Researcher: A tyrosine on a helix, with another in a nearby loop, marks the site on our target, a Paenibacillaceae transposase or perhaps one domain of it.

The target is: MYIQYTMDQLYLPMDLEDDIPPHHLVRVVNDAVNRLDDKIFAAAYPGGGRDSYHPKMLTKVIIYAYTQRIYSSRQIAKAVRENVMFMWIAGRQRPDFRTLNRFRSERIKDVLETIFTGVLQFLAKARALLRRWH

The starting nanobody is: QVQLQESGGGLVQPGGSLRLSCAASGRSISNDFASWFRQAPGKEREFVAVALGGGGKTFYADSVQGRFTVSRDDAKNTVYLQMNSLKPEDTAVYYCAIIRFRSGHLPDLYWGQGTQVTVSA

Modeller: Numbering runs sequentially along each chain, not by an antibody scheme. All structures and all verdicts on binding are computed, not measured. Each trial modifies the best design so far, the incumbent, and is compared with it.

Researcher: Characterise the binding outcome of F101L.

Modeller: Greatly impaired binding is predicted. The binder's Phe101, in CDR3, nestles against the target's Leu25, Thr67 and Leu123. The leucine variant cannot be placed reliably, which suggests that a smaller hydrophobic side chain doesn't replace the ring.

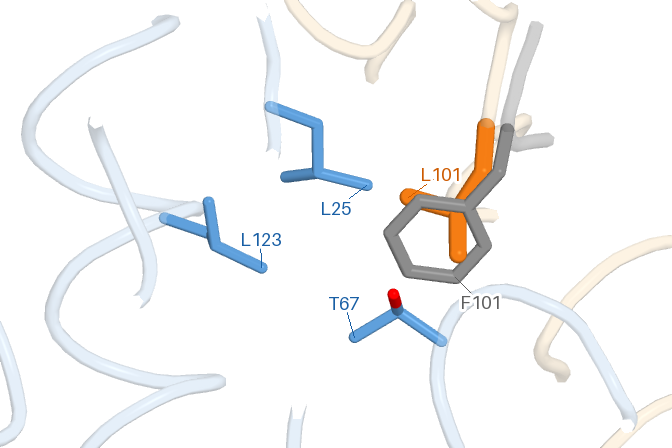
F101L near the target's Leu25, Thr67 and Leu123, with the old side chain gray, the new one orange and target residues blue. Only one of the repeated predictions is pictured each time, with dashes for its possible hydrogen bonds; the text goes by what most predictions agree on, which may be fewer bonds.

Researcher: Does G53L improve or worsen binding?

Modeller: It worsens predicted binding sharply. Gly53, in CDR2, hydrogen-bonds through its backbone to the target's Tyr71. The variant's position is uncertain; leucine may crowd that approach or strain the loop.

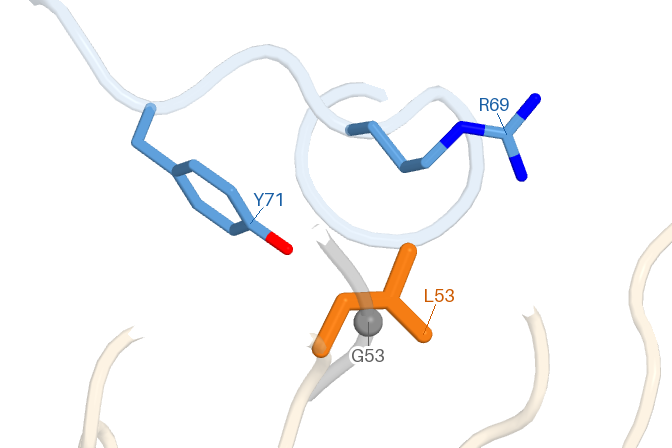
G53L beside the target's Arg69 and Tyr71.

Researcher: Would dropping V50P+L106F from the panel mean missing a better binder?

Modeller: No, predicted binding falls steeply. Val50, in CDR2, rests on the target's Phe116 and Leu120, and Leu106, in CDR3, on its Leu130. No dependable binding arrangement emerges. Proline could distort the backbone, but either mutation might be responsible.

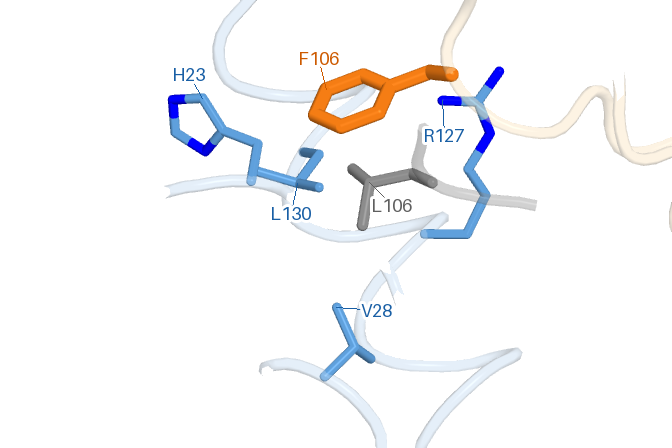
L106F laid onto the earlier design's pose, near the target's His23, Val28, Arg127 and Leu130.

Researcher: Characterise P107S+L109Q.

Modeller: Predicted binding is impaired. In CDR3, Pro107's backbone hydrogen-bonds to the target's Arg127, while Leu109 lies against that arginine and Ala124. The variant has no trustworthy placement. Lost rigidity or lost hydrophobic contact could explain the decline.

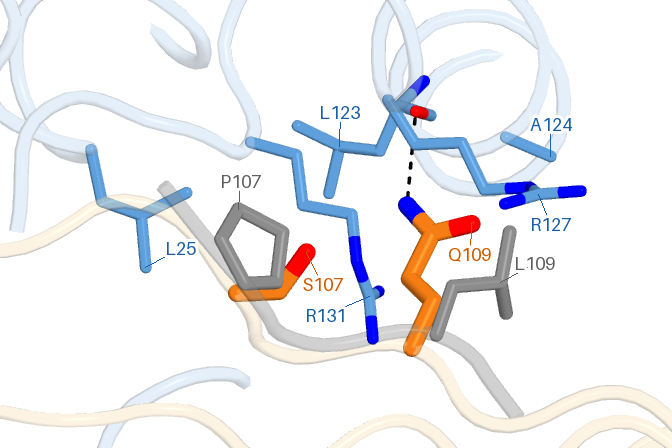
P107S+L109Q near the target's Leu123, Ala124 and Arg127.

Researcher: Is L52I+P107V better or worse?

Modeller: Worse, by prediction. Leu52, in CDR2, sits among the target's Tyr66, Tyr71 and Phe116. Isoleucine branches nearer the backbone and may fit those rings poorly, but proline 107 is also gone from the binder, and the complex is too uncertain to apportion blame.

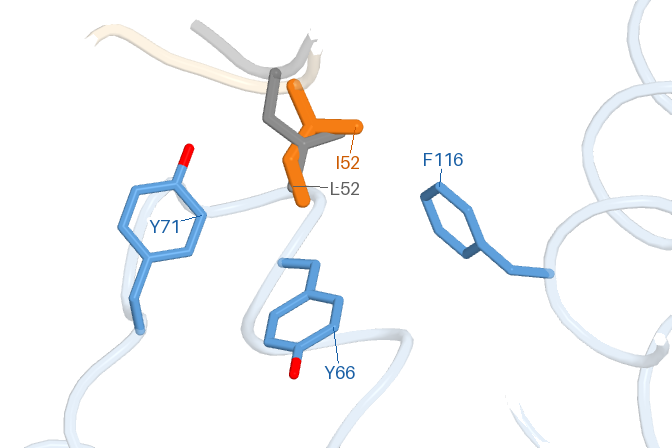
L52I among the target's Tyr66, Tyr71 and Phe116.

Researcher: If I drop F59A, do I miss a better binder?

Modeller: No, expected binding declines severely. Phe59, in CDR2, covers the target's Tyr66, Glu113 and Phe116. Alanine is presumably too small to span them, and the variant finds no convincing fit.

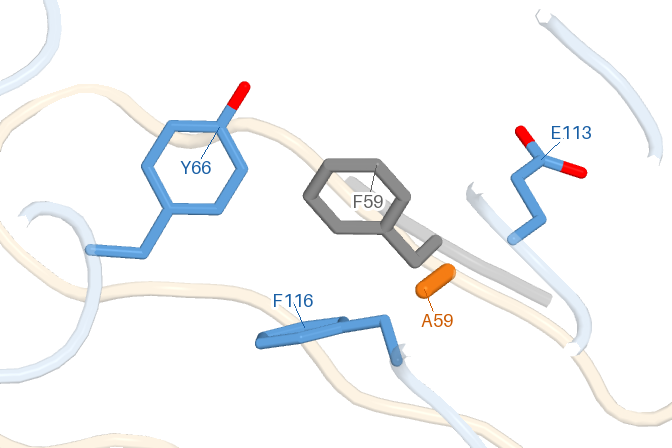
F59A facing the target's Tyr66, Glu113 and Phe116.

Researcher: What is the outcome of G56T+I99F?

Modeller: Improved predicted binding, so both mutations enter the incumbent. In CDR3, Ile99 only grazes the target's Leu120, whereas Phe99 reaches Leu120, Leu123 and Ala124. In CDR2, Gly56 brushes the target's Tyr71 and Thr56 makes no lasting contact. The binder's Lys57 now leans on Tyr66 and Tyr71, though its Asn31 loses a backbone hydrogen bond to Arg69. Fuller hydrophobic packing may help, but neither mutation is tested alone.

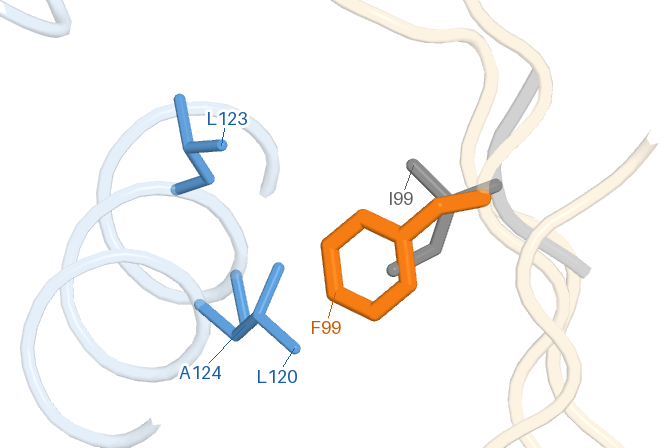
I99F against the target's Leu120, Leu123 and Ala124.

Researcher: Can you tell me whether K57F improves or worsens binding?

Modeller: It improves predicted binding and is carried forward. Lys57, in CDR2, touches the target's Tyr66 and Tyr71 but brings a positive charge close to its Arg104. Phenylalanine keeps the tyrosine contacts, probably pairing better with their rings while relieving the repulsion.

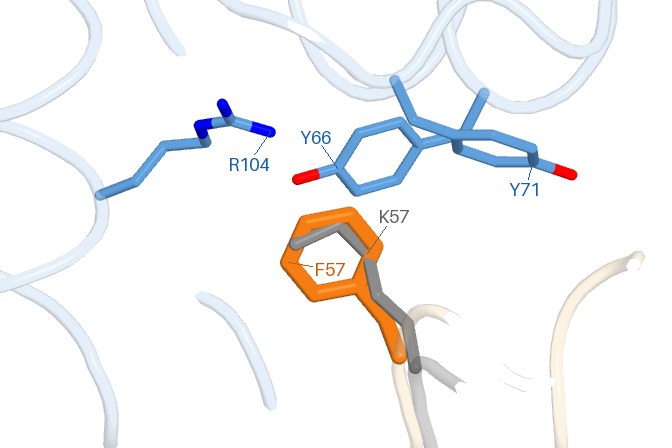
K57F near the target's Tyr66, Tyr71 and Arg104.

Researcher: I'm tempted to drop F101V. Would I miss a better binder?

Modeller: No, modelled binding is far weaker. Phe101 still meets the target's Leu25, Thr67 and Leu123, and now has a backbone hydrogen bond to Arg69. Valine, like leucine, leaves the complex ill-defined, perhaps because neither fills the ring's space.

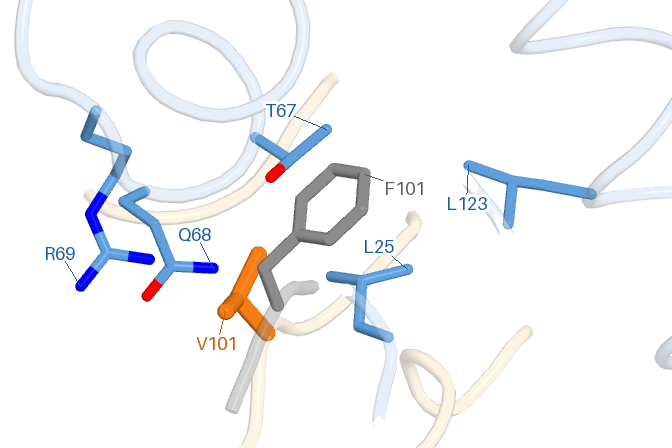
F101V near the target's Leu25, Thr67, Arg69 and Leu123.

Researcher: Characterise the outcome of F33H.

Modeller: Predicted binding improves, giving a new incumbent. Phe33, in CDR1, contacts the target's Tyr66, Phe116 and Leu120. Histidine keeps Phe116, adds Arg69 and hydrogen-bonds to Tyr66's backbone, so a polar ring seems to suit this spot. Elsewhere in the binder, Asn31 recovers its bond to Arg69 and Phe101 reaches Leu120, while Phe47, Val50 and Leu106 give up some packing.

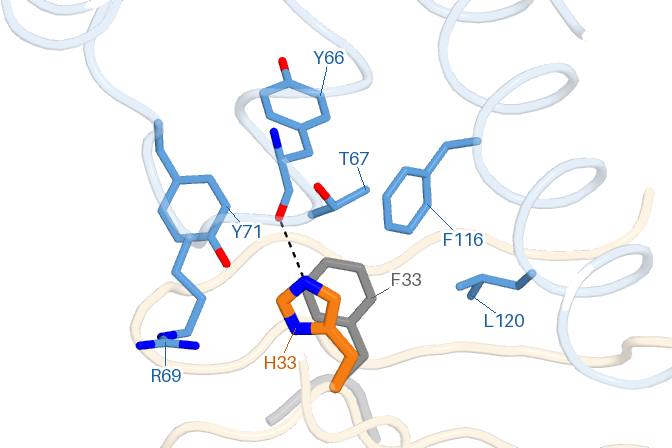
F33H near the target's Tyr66, Arg69, Phe116 and Leu120.

Researcher: Does F57R help or hurt?

Modeller: It hurts predicted binding badly. Phe57 lies against the target's Tyr66 and Tyr71; with arginine, the binder's placement becomes doubtful. Arginine restores the positive charge that lysine had, so repulsion from the target's Arg104 is plausible.

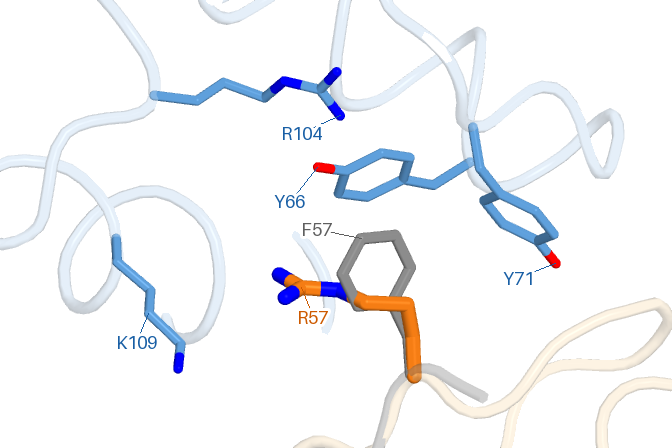
F57R laid onto the earlier design's pose, near the target's Tyr66, Tyr71, Arg104 and Lys109.

Researcher: Would leaving out L109N cost me a better binder?

Modeller: No, computed binding declines. Leu109 touches the target's Ala124 and Arg127, but asparagine keeps only Arg127. Although the binder's Phe99 picks up Ala124, a polar amide probably suits this surface less well, consistent with the earlier glutamine variant.

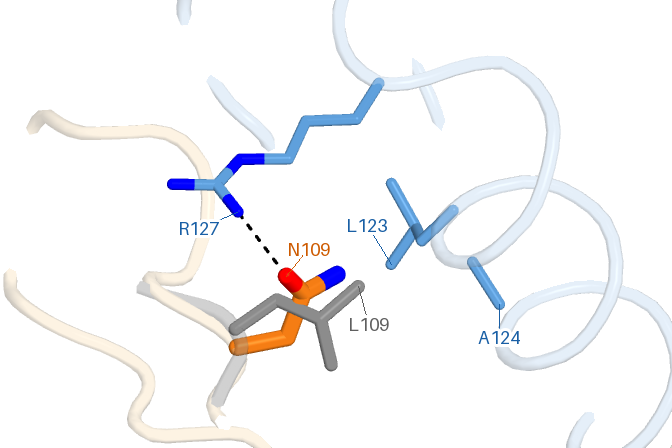
L109N beside the target's Leu123, Ala124 and Arg127.

Researcher: Characterise G54I+F101N.

Modeller: Heavily impaired binding is predicted. Asn101 hydrogen-bonds to the backbone of the target's Thr67 but forfeits the ring's packing against Leu25, Thr67, Leu120 and Leu123. CDR2 position 54 stays peripheral, skimming the target's Tyr71 and, as isoleucine, Arg69. Other contacts shift, with the binder's Phe57 losing Tyr66. The result fits the other Phe101 replacements, though Ile54 may contribute.

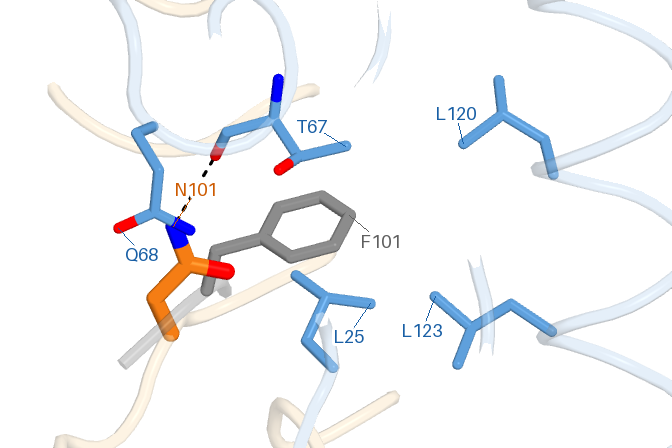
F101N near the target's Leu25, Thr67, Leu120 and Leu123.

Researcher: Does F99L+G104A improve or worsen binding?

Modeller: It worsens predicted binding greatly. Leu99 touches the target's Leu120, as Phe99 does in the incumbent. In CDR3, Gly104's backbone hydrogen-bonds to the target's His24, which alanine merely brushes. The binder's Phe101 also loses Leu120 and its Phe37 loses Gln121, while its Phe47 gains Leu120. The missing bond or the smaller residue 99 could matter; this pair can't separate them.

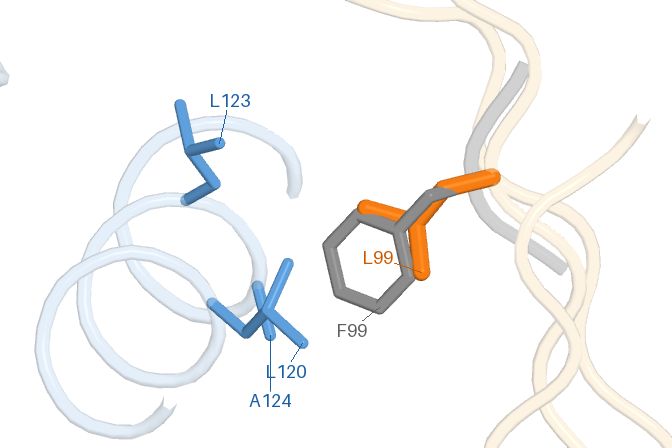
F99L facing the target's Leu120, Leu123 and Ala124.

Researcher: If I drop L106I+L109I, am I missing a better binder?

Modeller: No, it is predicted to bind about the same, so the incumbent stays. Binder residue 106 moves from the target's Leu25 to Arg127. Residue 109 trades Ala124 for Leu123 while keeping Arg127, and the binder's Asp108 forms a salt bridge with that arginine. These exchanges apparently balance.

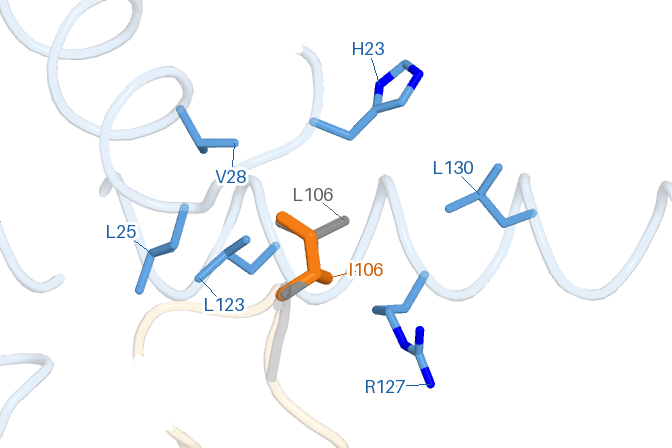
L106I near the target's Leu25, Leu123, Arg127 and Leu130.

Researcher: Which design is best overall?

Modeller: The one carrying F33H+G56T+K57F+I99F. It is predicted to bind far better than the start, with a confidently modelled interface.

Its sequence is: QVQLQESGGGLVQPGGSLRLSCAASGRSISNDHASWFRQAPGKEREFVAVALGGGTFTFYADSVQGRFTVSRDDAKNTVYLQMNSLKPEDTAVYYCAIFRFRSGHLPDLYWGQGTQVTVSA

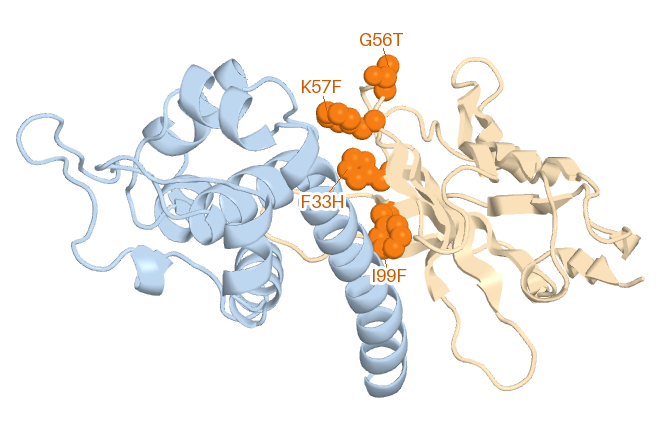
The final complex, with the target pale blue, the binder pale orange and side chains that differ from the start as orange spheres.

Researcher: What does this target want from a binder?

Modeller: The predictions favor aromatic cover for two patches. The binder's Phe57 and Phe59, with Leu52, engage the target's cluster of Tyr66, Tyr71 and Phe116. Its Phe101 spans Leu25, Thr67, Leu120 and Leu123, with Phe99 also on Leu120. Between the patches, binder position 33 favors a ring that can hydrogen-bond to Tyr66's backbone, and position 109 suits a hydrophobic side chain beside Arg127.

They also favor keeping the binder's Gly53 and, less certainly, Gly104 and Pro107, whose backbones bond to the target's Tyr71, His24 and Arg127 respectively. In the binder, they argue against positive charge at 57, smaller side chains at 59 or 101, bulk at 53 and a polar amide at 109.